# Fitting a nanobody to a Treponema cofactor biosynthesis protein

A binding site that mixes hydrocarbon with charge poses two problems at once: nonpolar side chains must be covered, while polar groups need partners to replace the water they lose. The site considered here, formed from helices, strands and loops, belonged to a Treponema dinitrogenase iron-molybdenum cofactor biosynthesis protein, possibly just one domain of it. All structures and binding effects were computed, and none was measured.

Target sequence: MAYKIAIGTSDKKSVNLHFGEIESVSVYEVNESDGSYSFLEERKITRDPEKEECESGCSCGSNFAVKVGEVVSDCTYFLVAKIGPKPHRLLQENKVNCLEAPFEIEEAVSKLNGYYISHKKRESHVF

Starting nanobody: QVQLVESGGGLVQVGGSLRLSCVVSGSVSFTGYIGWYRQAPGKRREMVADIGFFGITNYAGSVKGRFTISRDNAKKTSYLQMNNVKPEDTGVYYCRLEYEDDYWGQGTQVTVSS

A model of the two together, with the target as the first chain:
Amino acid sequence: MAYKIAIGTSDKKSVNLHFGEIESVSVYEVNESDGSYSFLEERKITRDPEKEECESGCSCGSNFAVKVGEVVSDCTYFLVAKIGPKPHRLLQENKVNCLEAPFEIEEAVSKLNGYYISHKKRESHVF
Amino acid sequence: QVQLVESGGGLVQVGGSLRLSCVVSGSVSFTGYIGWYRQAPGKRREMVADIGFFGITNYAGSVKGRFTISRDNAKKTSYLQMNNVKPEDTGVYYCRLEYEDDYWGQGTQVTVSS
């Protein structure tokens, strides 16, 4: 069986983009049995061209976080180098499991798949 | 049912050490941030430390260099090593797991005596 992950990457080797820098995400398919993974596609994040200034630190990034969440909604995990607490919470509220993994994609996928397999039966719910 | 159970609290002398544990059980993914918050009587609950799935840590300035947070993802457990404790570290320590929603433990009392 397999699952999808979305990654903020500019070089397809490392998870090197901060959430706010993302213009597209790279989507990979991970084979559960051996943790091998293959590139599926790149998905662009469409920005709102009429972004208004926030007067009081209101949700300037919330529209962007919602759009990213929609783009990666079929992915089990979404990896970025760094994400602030507010957009992170918005993604979690929209059932997007975003993880900070500022290192090589291969290492991140290996560790994540090891956890996924070990806890699959105990955590096999609506995901 | 998701449960967070803290342990390791108690009485510790100023300058001493204490290790807190939080075990997460139930139908929840242990991929979110897990952390420790504390509340002294008459004060607001404040963040002490948290740690991401891959080990990225954040500390309150008041505990930086004295406390160390860690996690064991296989055991769904977080640890807070409290060294060189001070009277102001007295309070109820709560474990928090951030995954889709906030999950909180019942708390464990830490009392620093002089």

Residues were numbered sequentially along each chain, without an antibody numbering scheme. Each mutant was built on and compared with the reference, the best design up to that point.

## Y33N and F53R

In the binder, CDR1 residue Y33 hydrogen-bonded to target E100, and CDR2 residue F53 lay against target L112 and Y115. Predicted affinity after Y33N and F53R was reduced. The mutant could not be placed reliably. A charged arginine may have suited those nonpolar neighbours poorly, although either replacement could have been responsible.

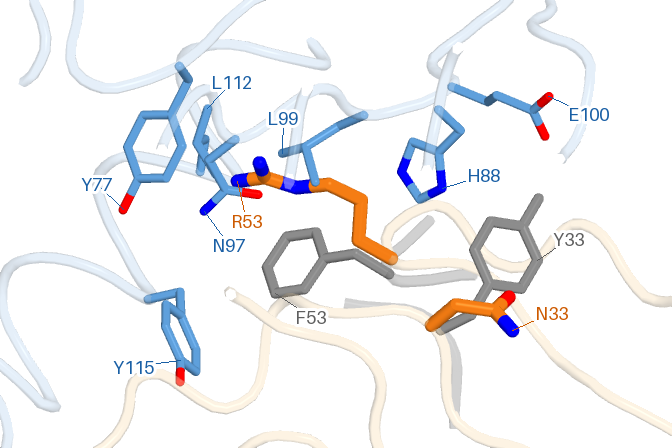
F53R and Y33N laid onto the earlier pose near target E100, L112 and Y115, with old side chains gray, new ones orange and target residues blue. Throughout, dashed lines are the polar contacts of just the one model drawn; the discussion ignores those that don't recur across predictions.

## G52D and E100L

Binder G52 had no steady contact, while binder E100, in CDR3, made a backbone hydrogen bond to target Q92 and touched target F127. In this binder, G52D with E100L was predicted to reduce binding greatly. No dependable pose emerged. Aspartate may have crowded a CDR2 position that previously had no side chain, but the two effects were inseparable.

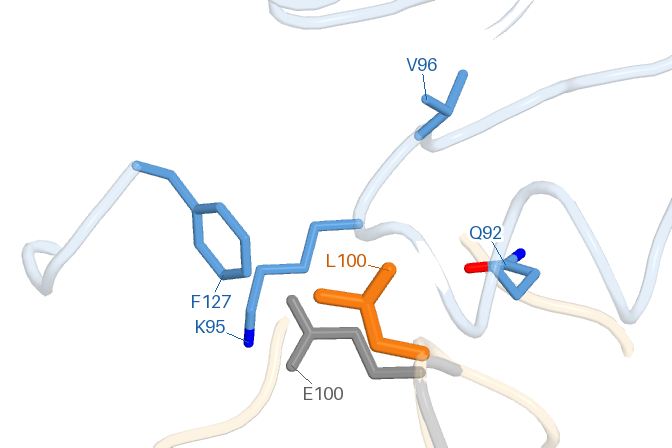
E100L laid onto the earlier pose, with target Q92, K95 and F127.

## V28P and I56F

Binder V28 grazed target E123, and binder I56 rested on target E100 and P102. With V28P and I56F, the modelled binder was likely far looser than the reference. Its position was uncertain. Proline could have distorted CDR1, or phenylalanine could have been too bulky at the edge of CDR2.

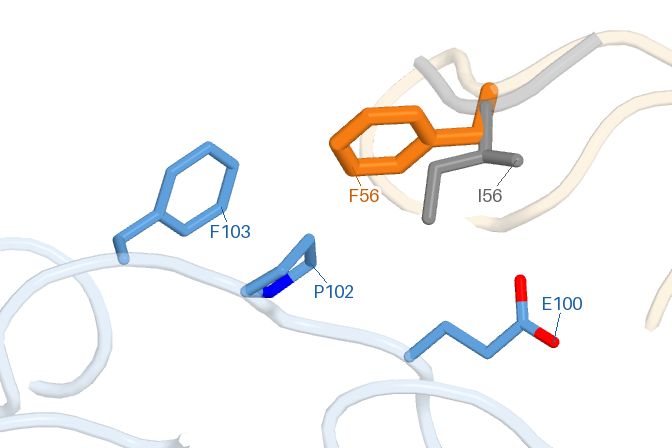
I56F beside target E100, P102 and F103.

## S27E and E100R

Binder S27 hydrogen-bonded to target H125, and binder E100 met target Q92 and F127. In the S27E/E100R mutant, the computed association was stronger than in the reference, and both replacements were carried forward. Binder E27 brushed target R122, while binder R100 lay along target K95 and hydrogen-bonded to its backbone. Arginine's reach and hydrogen-bond donors may have helped, as may an acid near target R122, even though binder K76 also approached that like charge.

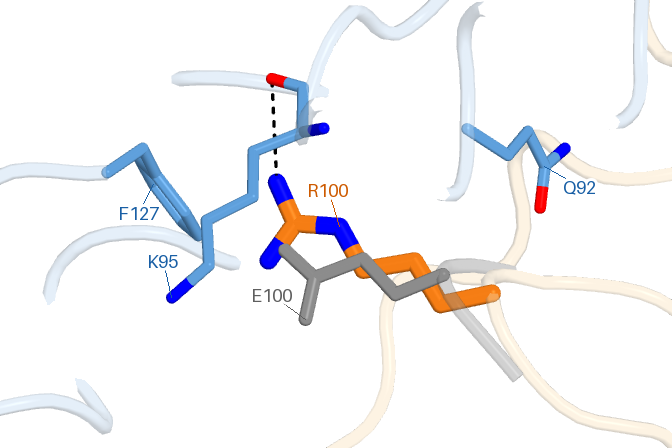
E100R with target Q92, K95 and F127.

## G26Y and T31Y

Binder G26 made no lasting contact, whereas binder T31 hydrogen-bonded to target N97 and touched target Y115. The predicted reading of G26Y with T31Y was a probable loss in affinity. Binder Y26 found no partner. Binder Y31 hydrogen-bonded to target Y77 and spread over target N97, L99 and Y115, but neighbouring binder F30 lost its hold on Y115. The larger ring may have displaced CDR1, a cost that new CDR3 contacts apparently did not repay.

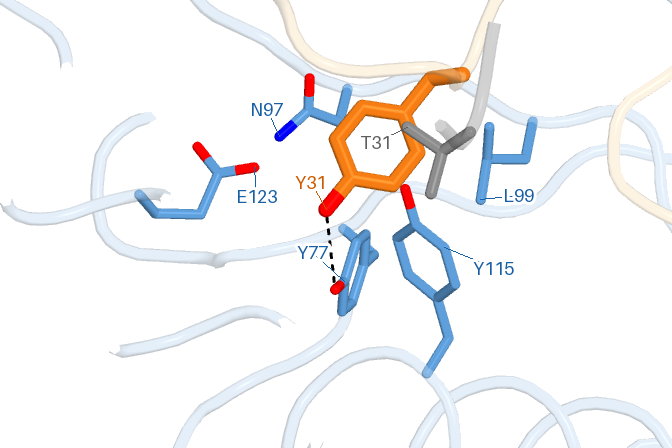
T31Y among target Y77, N97, L99 and Y115.

## E98L and R100L

Binder E98 lightly touched target H88, R89 and Q92, and binder R100 engaged target K95. Predicted affinity after E98L and R100L was greatly reduced. Binder L98 had no steady contact, and binder L100 met target Q92 through packing and a backbone hydrogen bond. Leucine side chains cannot form hydrogen bonds or ion pairs, which probably suited them poorly to this polar stretch.

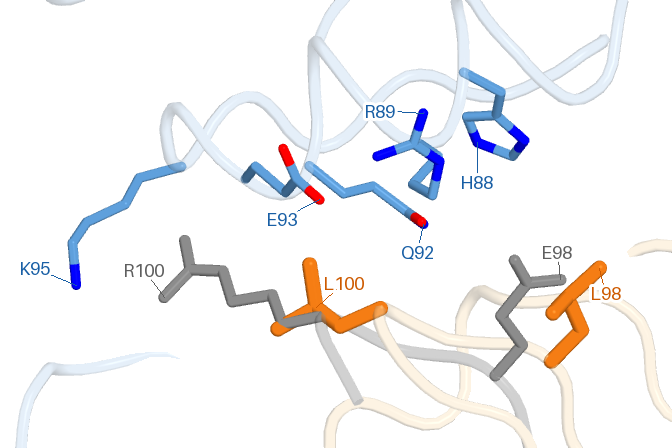
R100L and E98L near target H88, R89, Q92 and K95.

## F53I and F54W

Binder F53 covered target L99, L112 and Y115, while binder F54 occupied a pocket of target L99, A101, F103, A108, K111 and L112. Together, F53I and F54W were predicted to weaken binding sharply. No reliable complex was obtained. Both new residues were hydrophobic, so shape probably mattered: isoleucine branches near the backbone, and tryptophan is larger than phenylalanine.

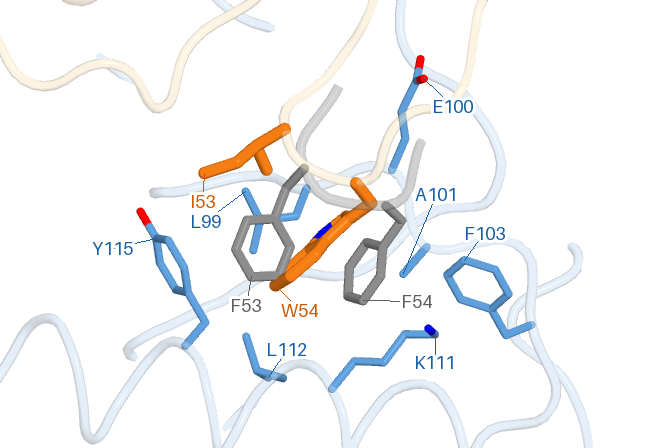
F54W and F53I with target L99, F103, L112 and Y115.

## S29R and F54Y

Binder S29 skimmed target N97 and Y115, and binder F54 filled its pocket. With S29R and F54Y, the modelled binder was likely much looser than the reference. Binder R29 made only glancing contacts. Binder Y54 hydrogen-bonded to the backbone of target A108 but lost target L112. The hydroxyl may have shifted the ring, though the arginine could also have contributed.

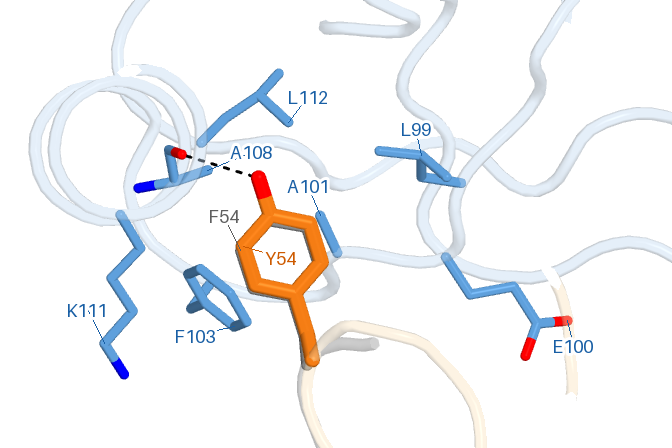
F54Y among target L99, F103, A108 and L112.

## F54S and Y99F

Binder F54 sat in the same pocket, while binder Y99 only brushed target Q92 and N97. In the F54S/Y99F mutant, the computed association was far weaker than in the reference. The pose could not be established. Serine would have left the pocket largely empty, a likelier cause than removing a hydroxyl from the lightly engaged tyrosine.

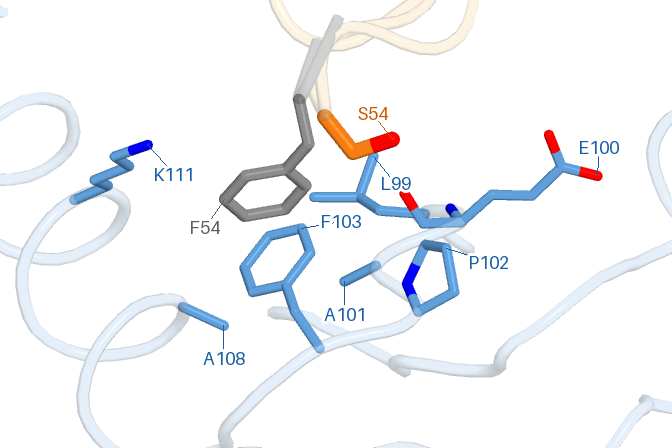
F54S laid onto the earlier pose, with target L99, F103 and A108.

## F30M and R96H

Binder F30 leaned on target Y115 and hydrogen-bonded to it through the backbone. Binder R96 lay near the like charge of target R89. The predicted reading of F30M with R96H was a probable large gain in affinity, and both joined the reference. Binder M30 kept both interactions with target Y115, while binder H96 had no steady contact. Relief of repulsion was a plausible explanation, although flexible methionine may also have fitted better.

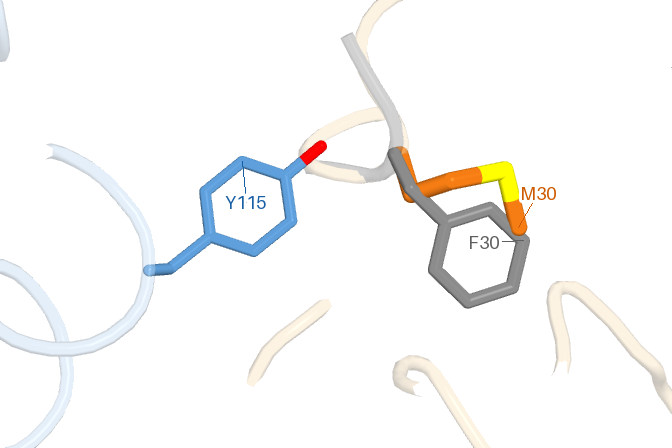
F30M beside target Y115.

## Y33N and N58K

Binder Y33 touched target H88 and hydrogen-bonded to target E100, whereas binder N58 had no regular partner. Predicted affinity after Y33N and N58K was improved, and both were retained. Binder N33 scarcely reached target H88, but binder K58 formed a salt bridge with target E100. Binder E98 and Y99 also settled against target Q92 and N97, respectively. Lysine probably took over the acid that tyrosine had released, a compensation missing when Y33N accompanied F53R.

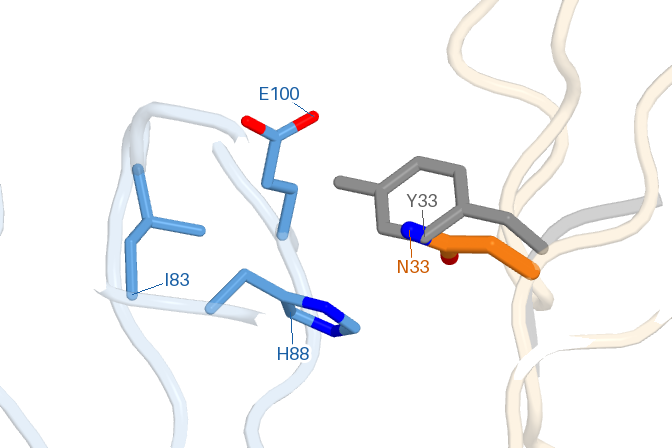
Y33N with target I83, H88 and E100.

## F54Y and Y99K

Binder F54 held the pocket, and binder Y99 now rested on target N97. In this binder, F54Y with Y99K was predicted to reduce binding. Binder Y54 again gained a hydrogen bond to the target A108 backbone and lost target L112. Binder K99 left target N97 for R89 and F127, and neighbouring CDR3 contacts rearranged. The recurrence suggested that the pocket preferred a ring without a hydroxyl, although F54Y was never tested alone.

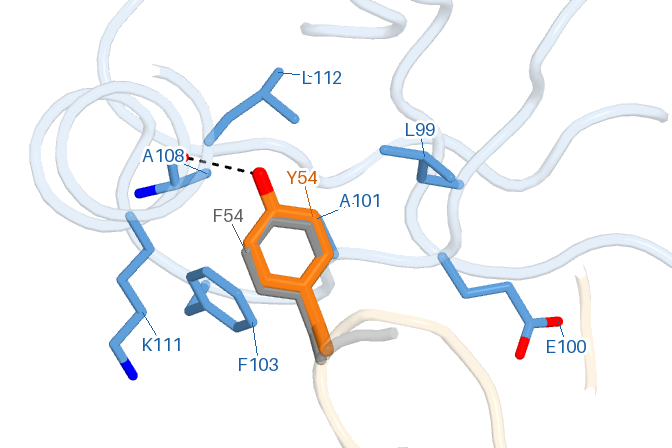
F54Y with target A101, A108, K111 and L112.

## I56T and R100Y

Binder I56 touched target P102, while binder R100 lay against target K95 and made a backbone hydrogen bond to target Q92. With I56T and R100Y, the modelled binder was likely looser than the reference. Binder T56 traded target P102 for E100. Binder Y100 kept the hydrogen bond and extended onto target V96, N97 and V126. This broader contact perhaps failed to offset losing arginine's charge or isoleucine's nonpolar fit.

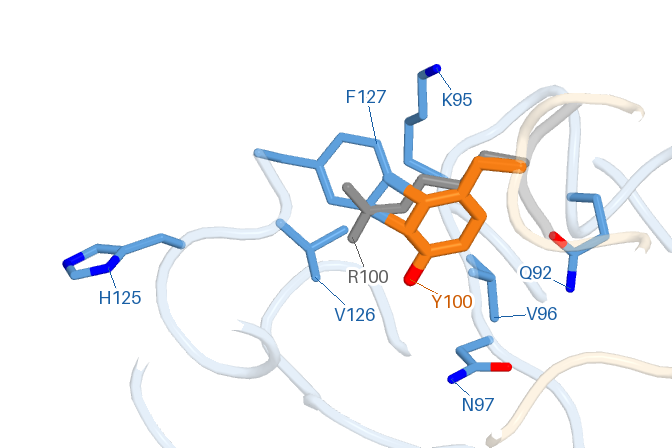
R100Y among target Q92, K95, V96, N97 and V126.

## F53Y and D101S

Binder F53 lay against target L112 and Y115, and binder D101 made no steady contact. In the F53Y/D101S mutant, the computed association was about as strong as in the reference, which was kept. Binder Y53 preserved the ring's contacts, and binder S101 remained unengaged. Position 53 apparently had room for a hydroxyl.

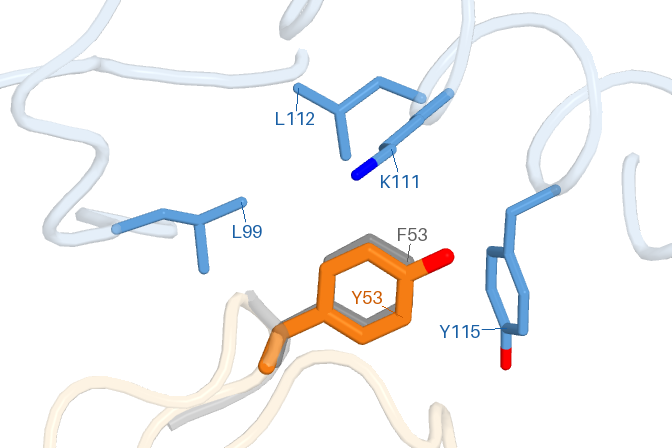
F53Y beside target L112 and Y115.

## S29H and D102W

Binder S29 now hydrogen-bonded to target E123, and binder D102 formed a salt bridge with target R89. The predicted reading of S29H with D102W was a probable large loss in affinity. Binder H29 merely grazed target Y77 and Y115, and binder W102 lay against target R89 without pairing its charge. Binder E98 also lost its hydrogen bond to target H88. Bulk was probably a poor substitute for these polar interactions.

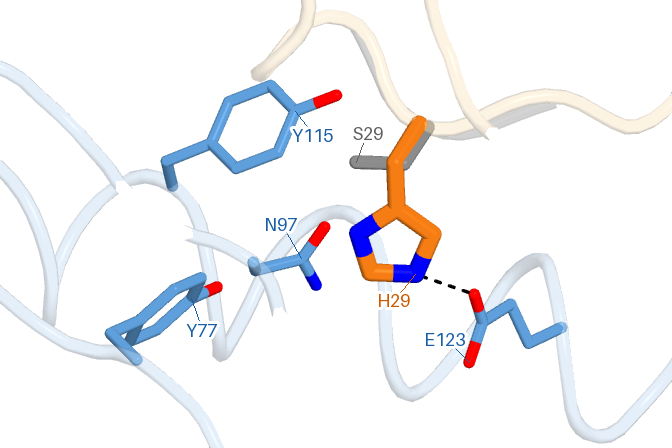
S29H with target Y77, Y115 and E123.

## M30A and R100W

Binder M30 engaged target Y115, and binder R100 engaged target Q92 and K95. Predicted affinity after M30A and R100W was greatly reduced. The mutant had no trustworthy pose. Alanine may have been too short to cover the tyrosine, and tryptophan too rigid and bulky to stand in for arginine.

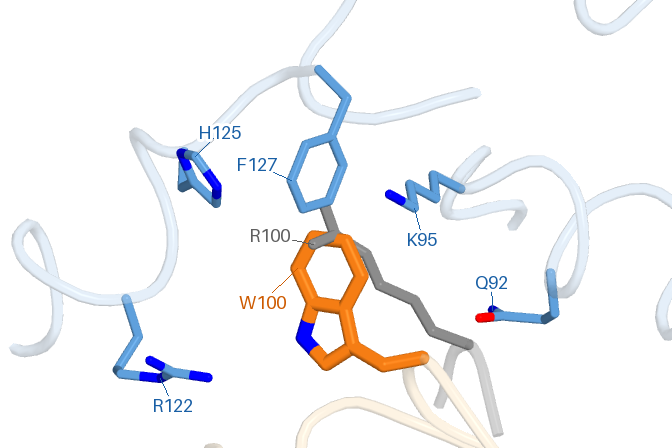
R100W laid onto the earlier pose, with target Q92, K95 and F127.

## The resulting complex

The best design carried S27E, F30M, Y33N, N58K, R96H and E100R. Its interface was modelled with confidence, and it was predicted to bind far better than the starting nanobody.

Final sequence: QVQLVESGGGLVQVGGSLRLSCVVSGEVSMTGNIGWYRQAPGKRREMVADIGFFGITKYAGSVKGRFTISRDNAKKTSYLQMNNVKPEDTGVYYCHLEYRDDYWGQGTQVTVSS

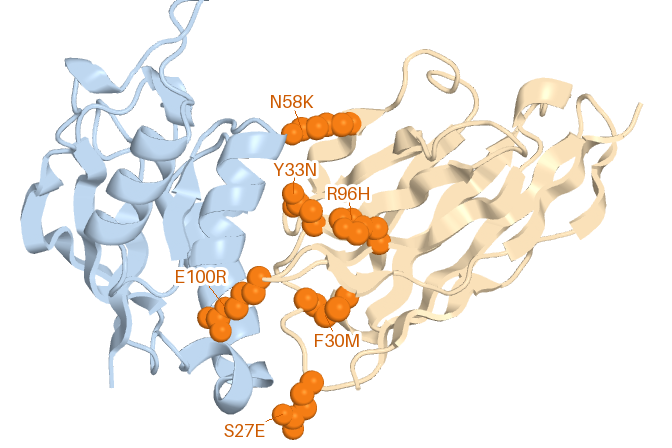
The whole final complex, with the target pale blue, the binder pale orange and side chains differing from the start as orange spheres.

## What the site preferred

Because replacements came in pairs, each positional preference remained an inference. The predictions favored a nonpolar centre, with binder F54 in the pocket around target L99, F103, A108 and L112. Beside it, they favored phenylalanine or tyrosine at binder position 53 against target L112 and Y115, M30 on target Y115, and I56 on target P102. Small polar residues suited CDR1, where binder S29 bonded to target E123 and binder T31 to target N97.

Around this centre, the predictions favored complementary charges: binder E27 with target K121, binder K58 with target E100, and binder D102 with target R89. Long polar side chains suited CDR3, with binder E98 at target H88 and binder R100 along target K95.

They disfavored resizing or hydroxylating binder F54, enlarging positions 29 and 31, keeping a positive charge at position 96 near target R89, and exchanging the interacting charged residues of CDR3 for leucine or aromatic rings.